The target is a glutaredoxin domain-containing protein from the Terrabacteria group.

Target sequence: MKVFLYALSTCYHCQRTKKWLNEHQVDYDFVDVDLAEGEEKKRLVQEVKGLTGTTQFPVFKVGEQFTVGFNEELFKEMLGIT

Starting minibinder sequence: GSEEAEKLLERAERVVDYLRENGADAEVIRKAYDDFFSILQKLVDENEDAFDYLVEFNKLWFELFKEVEN

A model of the two together, with the target as the first chain:
């Protein structure tokens, strides 16, 4: 089950999400879209918009499921943990 | 557009100064942050050129949040 996070490096809710994932010992990959440059940044913004229909962060993705924003209860459901 | 995001960032800067000067608690700061963040994200949805203003906004608020937590 692949866990991925689209974030902005200084976004409050993105930082909350990273902290929460680390505290629950969740293995995940992430990209800080704001730290990318040029065409790669544009590509990542478009990737987020294509996935979610918005340019809103964070985007927490588990397999084919995603949610936008910090939502601990939904994170637990998506990860299958209590 | 991009001008709207720039003006909103300037306004957000003044709000940060006000909140810091008046010793606002974390809940008040988060509420203000969420209001600005929501609007800026919508402006970026409408015009991707505004993305850099959203980035600067988050940098600004990040420093304020760090001050309140410590």
């Amino acid at each position: 089950m692949k866990v991925f996070l689209y974030a902005l490096s200084t976004c409050y809710h993105c930082q909350r999400t990273k902290k929460w994932l680390n505290e629950h010992q969740v293995d995940y990959d992430f990209v800080d879209v704001d730290l990318a440059e040029g065409e790669e940044k544009k590509r990542l913004v478009q990737e987020v918009k294509g996935l979610t229909g918005t340019t809103q962060f964070p985007v927490f993705k588990v397999g084919e499921q995603f949610t936008v924003g910090f939502n601990e209860e939904l994170f637990k459901e998506m990860l299958g943990i209590t | 557009g991009s001008e709207e995001a720039e003006k909103l960032l300037e306004r957000a800067e003044r709000v940060v100064d006000y909140l810091r000067e008046n010793g606002a608690d974390a809940e008040v700061i988060r509420k203000a942050y969420d209001d600005f963040f929501s609007i800026l994200q919508k402006l970026v949805d409408e015009n991707e050129d505004a993305f850099d203003y959203l980035v600067e906004f988050n940098k600004l608020w990040f420093e304020l949040f760090k001050e309140v937590e410590n």

Every structure described here, and every gain, loss or lack of change in binding, is a computational estimate rather than a measurement.

Is the Q41T/D45T candidate an improvement or a regression over the starting design? A predicted improvement, so it becomes the template, the design on which further substitutions are made. In binder helix 2, T41 still touches target Q56 but trades glutamine's hydrogen bond to the target F57 backbone for a backbone hydrogen bond to target T55. Binder T45 keeps aspartate's hydrogen bonds and adds one from its backbone to target T55. Compact threonines may fit this target loop more closely, though neither can be credited alone.

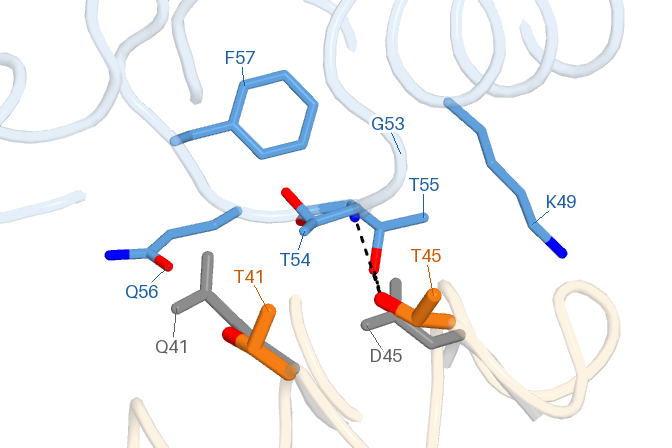
Q41T/D45T beside target K49 and G53 to F57, with old side chains gray, new ones orange and target residues blue. Each close-up shows one of several predicted models, with close polar atoms joined by dashes; the text goes by what most predictions agree on, which may be fewer bonds.

What is the net effect of adding T45S/E48D to the template? A large loss in predicted binding. Binder S45 keeps threonine's contacts. In helix 3, D48 retains the salt bridge to target K49 and gains a hydrogen bond to target Q46, but no longer rests against target V45 and K49. Each substitution removes a carbon, so reduced nonpolar contact may be the cost.

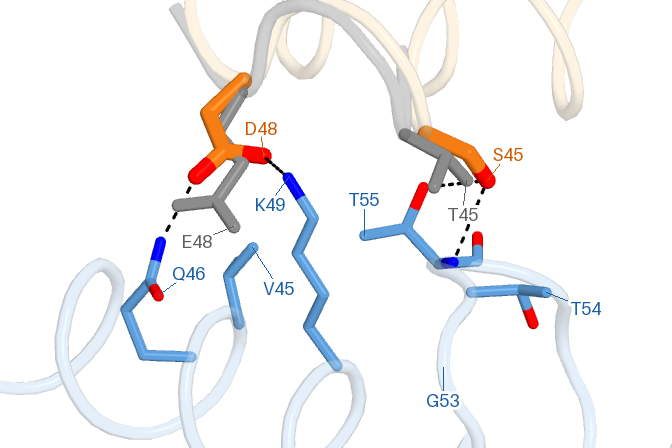
T45S/E48D with target V45, Q46, K49, T54 and T55.

How does predicted affinity change with Y33V/F62I? It falls sharply. In the template, binder Y33 lies against target Y12 and hydrogen-bonds to its backbone, while binder F62 touches target T10. The candidate cannot be placed reliably on the target, so its contacts are unknown. Smaller, branched side chains may fail to cover the surface that the two rings reach.

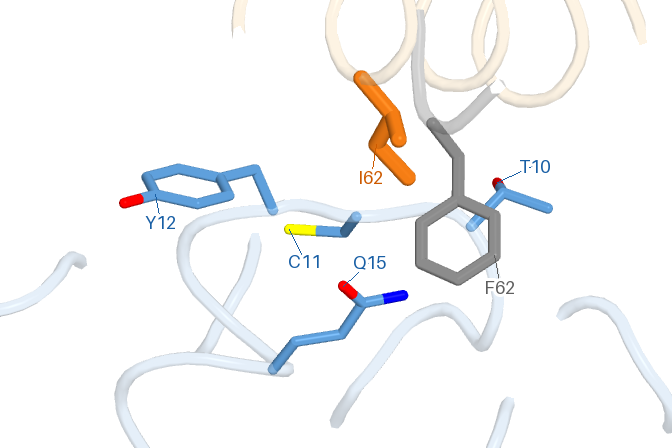
F62I with target T10, C11, Y12 and Q15.

Would D34S/E48Q make this a poorer binder? Yes, a much poorer one, by prediction. Binder D34 hydrogen-bonds to target H13, which serine only grazes. Binder Q48 still touches target V45 but loses the packing and salt bridge with target K49, and binder F37 leaves target C11. Both acidic side chains have well-matched partners, and losing either pairing could explain the drop.

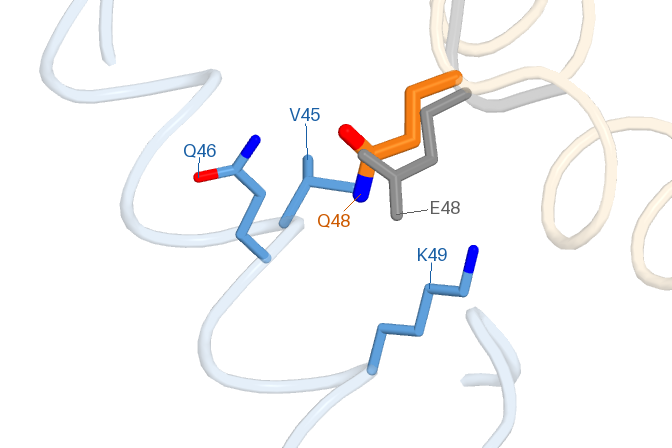
E48Q with target V45, Q46 and K49.

What effect does Y33L/F65Y have on binding? An unfavourable one: predicted binding suffers. Binder L33 loses tyrosine's hold on target Y12, while binder Y65 stays on that residue and adds packing and a hydrogen bond with target H13. Helix 3 gains contacts elsewhere, but in helix 2, binder D34, F37 and T45 lose contacts with target H13, C11 and T54, respectively. The gains apparently do not repay the losses.

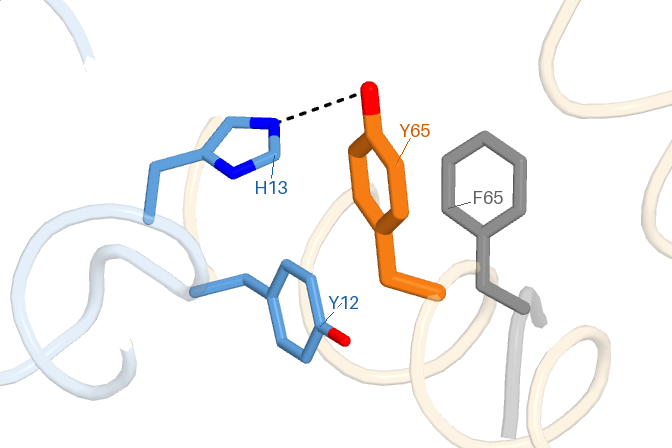
F65Y with target Y12 and H13, the old binder overlaid on the new pose.

Does V44S/N58L improve on the template or fall behind it? It falls far behind in predicted binding. Binder V44 normally touches target T55, and binder N58 touches target C11, but no dependable arrangement emerges for this candidate. Serine gives up nonpolar surface at one site and leucine removes a polar amide at the other; either could be responsible.

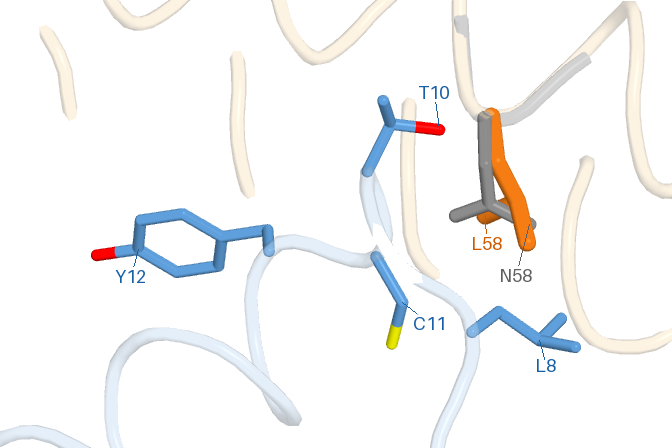
N58L with target L8, T10, C11 and Y12.

What is the net result of introducing A26L? A gain in predicted binding, and the candidate becomes the template. Alanine at this helix 2 position has no lasting target contact, whereas leucine just brushes target Y12. The longer side chain may extend the nonpolar surface around that ring, but so faint a contact does not fully explain the gain.

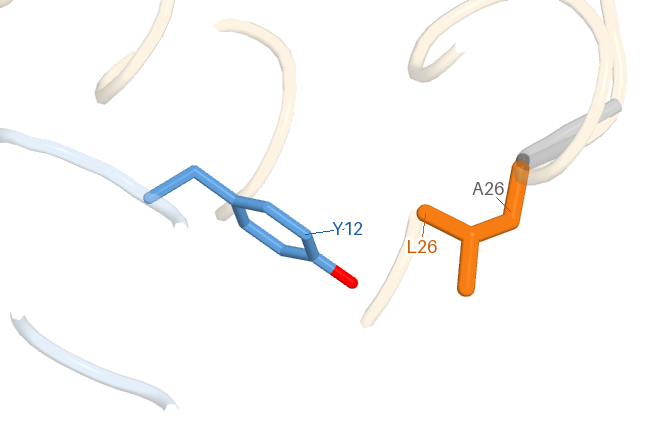
A26L with target Y12.

What happens to predicted affinity with F51W/N58S? It drops steeply. Binder F51 sits among target L8, V33, K41, V45 and F57, a largely hydrophobic patch; tryptophan touches all of these plus target D34. Binder S58 replaces packing against target T10 and C11 with a hydrogen bond to T10. Binder R30 gains a hydrogen bond, but binder Y33, F37 and T45 each lose a contact. The larger ring may shift the binder, or serine may leave a gap.

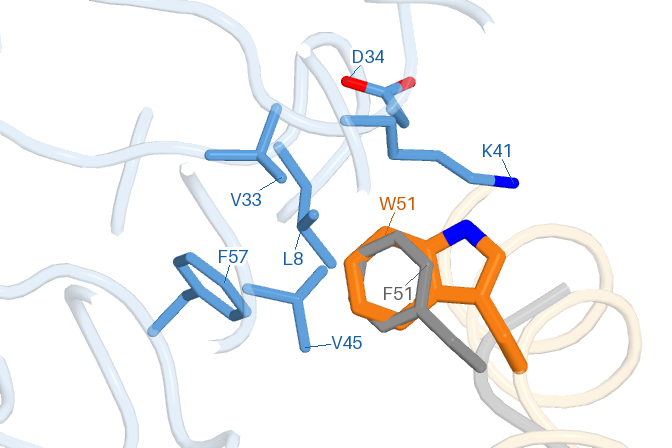
F51W with target L8, V33, D34, K41, V45 and F57.

With F62H/E69Q present, would the design bind less well? No, it is predicted to bind better, and both substitutions enter the template. In helix 3, F62 now lies against target T10 and Q15; histidine keeps the first contact and hydrogen-bonds to Q15. Binder position 69 only skims target Y12, before and after. A polar ring plausibly suits these polar neighbours, although removing glutamate's charge may also contribute.

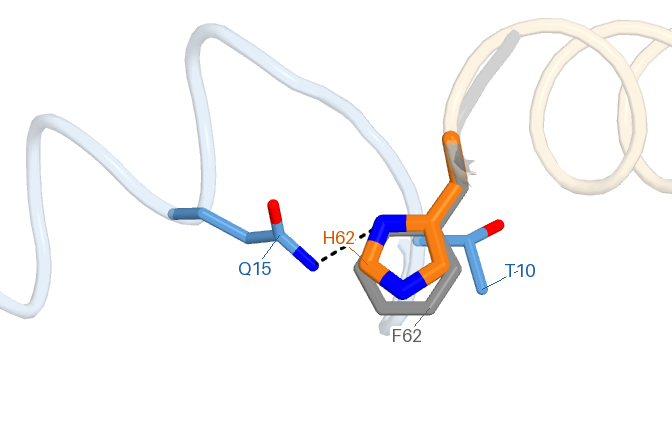
F62H with target T10 and Q15.

How does T41E affect binding to the target? Unfavourably: modelled binding weakens. Binder E41 keeps the contacts with target T55 and Q56 and reaches the target F57 backbone with a hydrogen bond, as the original glutamine does. The contacts alone do not explain the loss. In this template, the added bond may not repay the cost of drawing a flexible, charged side chain out of water.

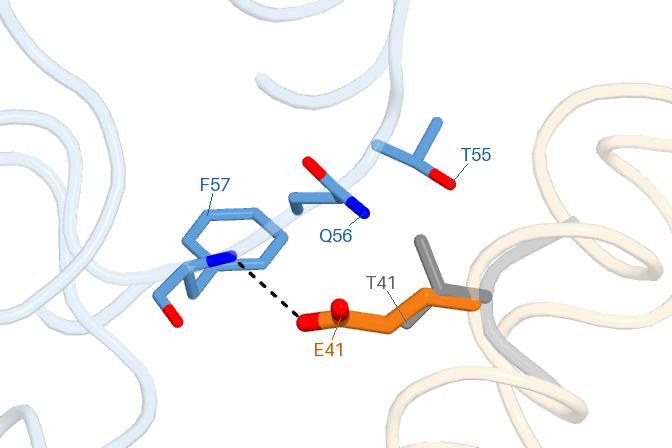
T41E with target T55, Q56 and F57.

Is K31R a step forward or back? Neither; its predicted binding is on par with the template, which keeps K31. Neither lysine nor arginine makes sustained contact with the target from this helix 2 position, and the positive charge is conserved.

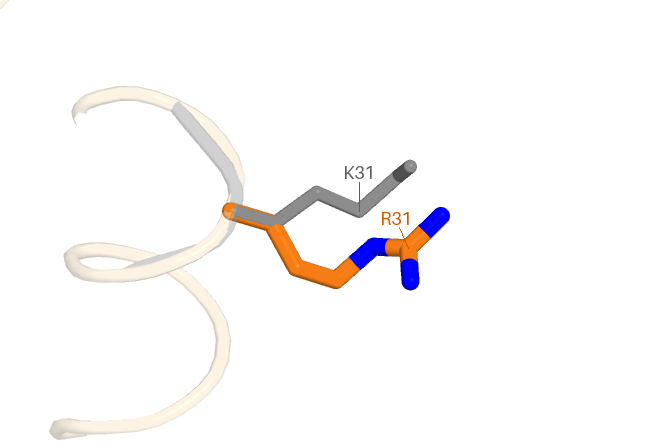
K31R, with no target residue near enough to be drawn.

What does Y33E/F51L do to binding overall? It brings a large predicted loss. Binder Y33 normally engages target Y12, and binder F51 covers the patch around target L8 and F57. The candidate has no trustworthy bound structure to compare. Removing aromatic rings from both ends of the interface probably leaves too little to seat the binder.

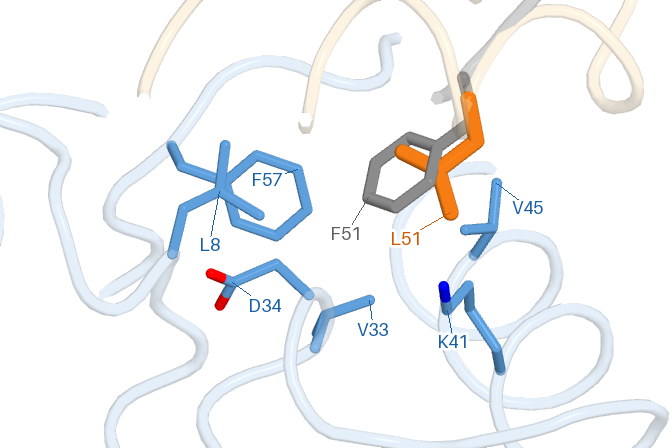
F51L with target L8, V33, D34, K41, V45 and F57.

How does predicted affinity respond to F37V? It rises, and V37 joins the template. In helix 2, phenylalanine touches target C11, while valine makes no persistent target contact, so the contacts do not account for the gain. One possibility is that less bulk here lets the surrounding interface settle more comfortably.

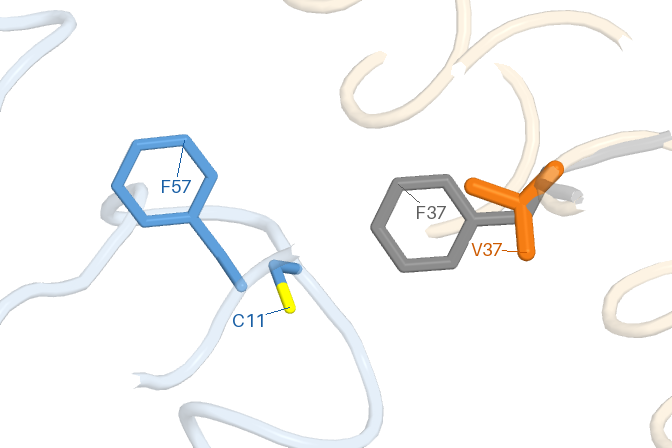
F37V with target C11 and F57.

Would D25S weaken the binder? No, it is predicted to bind about as well as before, and the template keeps D25. This binder loop position does not engage the target with either side chain, which probably explains why its charge matters little.

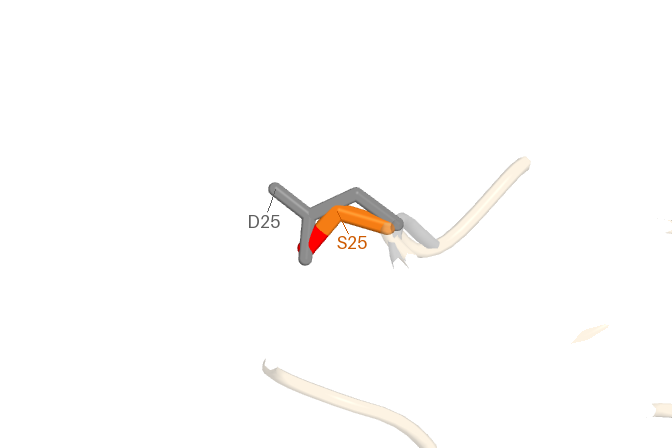
D25S, with no target residue close enough to show.

Is the effect of L40M/T41E favourable or unfavourable? It is neutral: computed binding is essentially unaltered, and the template stands. Binder position 40 has no regular target contact as leucine or methionine. Binder E41 again bonds to the target F57 backbone but loses threonine's packing against target T55, while binder L54 gains contact with target F57. T41E alone is unfavourable in the earlier template; since both M40 and V37 are new, the difference cannot be assigned to either.

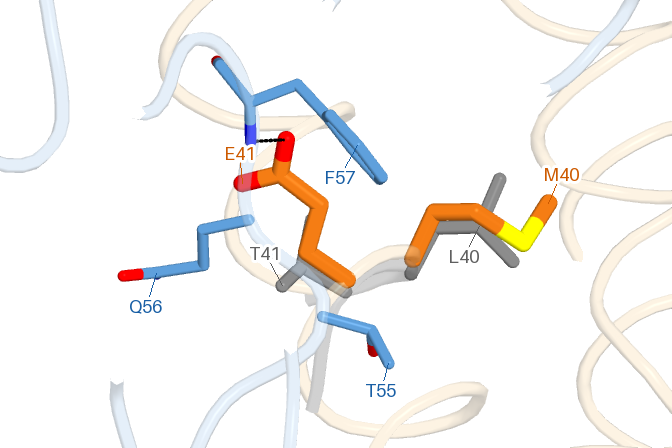
L40M/T41E with target T55, Q56 and F57.

Is R30Y an improvement or a regression? A large regression in predicted binding. In helix 2, R30 both lies against target Y12 and hydrogen-bonds to it, whereas tyrosine keeps only the packing. This single substitution suggests that arginine's reach and hydrogen-bonding tip, and perhaps its charge, supply something the ring does not.

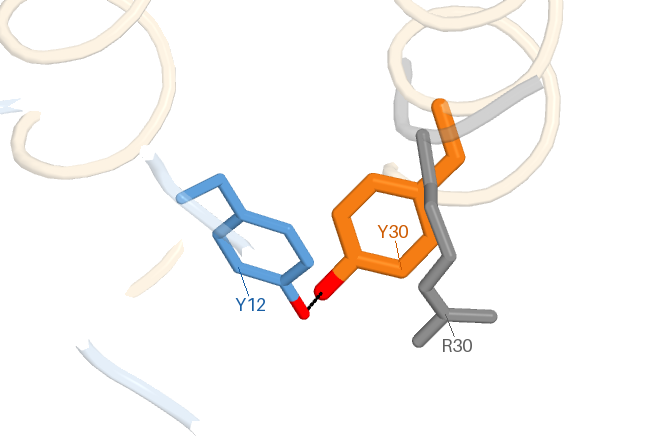
R30Y with target Y12.

What is the net effect of E48Y/N58R? A heavy loss in predicted binding. Binder Y48 touches target K42 and V45 but gives up glutamate's salt bridge to target K49. Binder R58 stays on target C11 and exchanges target T10 for L8. Binder K59 picks up target T10, but binder T45 loses target T54, and binder F51 loses target V33 and F57. The missing charge pair and crowding by larger side chains are both plausible causes.

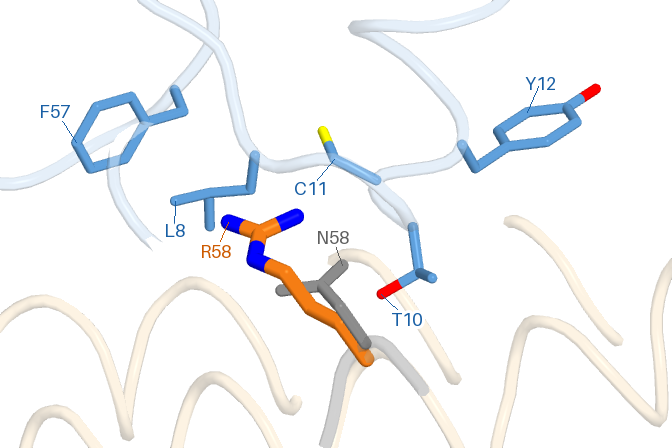
N58R with target L8, T10, C11, Y12 and F57.

The best design overall carries A26L/F37V/Q41T/D45T/F62H/E69Q. It is predicted to bind far better than the starting design, and its interface is modelled with confidence.

Final sequence: GSEEAEKLLERAERVVDYLRENGADLEVIRKAYDDFVSILTKLVTENEDAFDYLVEFNKLWHELFKEVQN

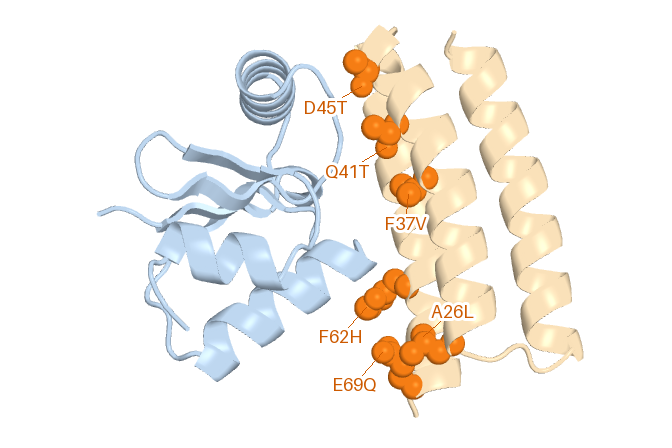
The whole final complex, with the target pale blue, the binder pale orange and side chains that differ from the start as orange spheres.

The predictions favour a binder that surrounds target Y12 with R30 and the rings of Y33 and F65, while binder D34 hydrogen-bonds to target H13. Of these, only R30 has its importance isolated by a single substitution. Along the target loop from T54 to Q56, they favour compact, hydrogen-bonding threonines at binder positions 41 and 45, beside nonpolar V44. Leucine at binder position 26 and valine at 37 each help despite little or no direct contact.

On helix 3, the favoured design places F51 on the hydrophobic patch around target L8, V33, V45 and F57, with acidic E48 and D52 pairing with target K49 and K41, although D52 is never varied. Modest polar side chains suit the other end: binder N58 against target T10 and C11, and binder H62, introduced together with Q69, bonding to target Q15.

The predictions argue against tyrosine at binder position 30 and give no reason to prefer glutamate at 41. Every candidate that replaces binder Y33, E48, F51 or N58 also fares worse, though always with a second substitution present. An extra hydrogen bond or a larger side chain is not enough to raise predicted affinity, particularly when existing packing or charge pairs are lost along the way.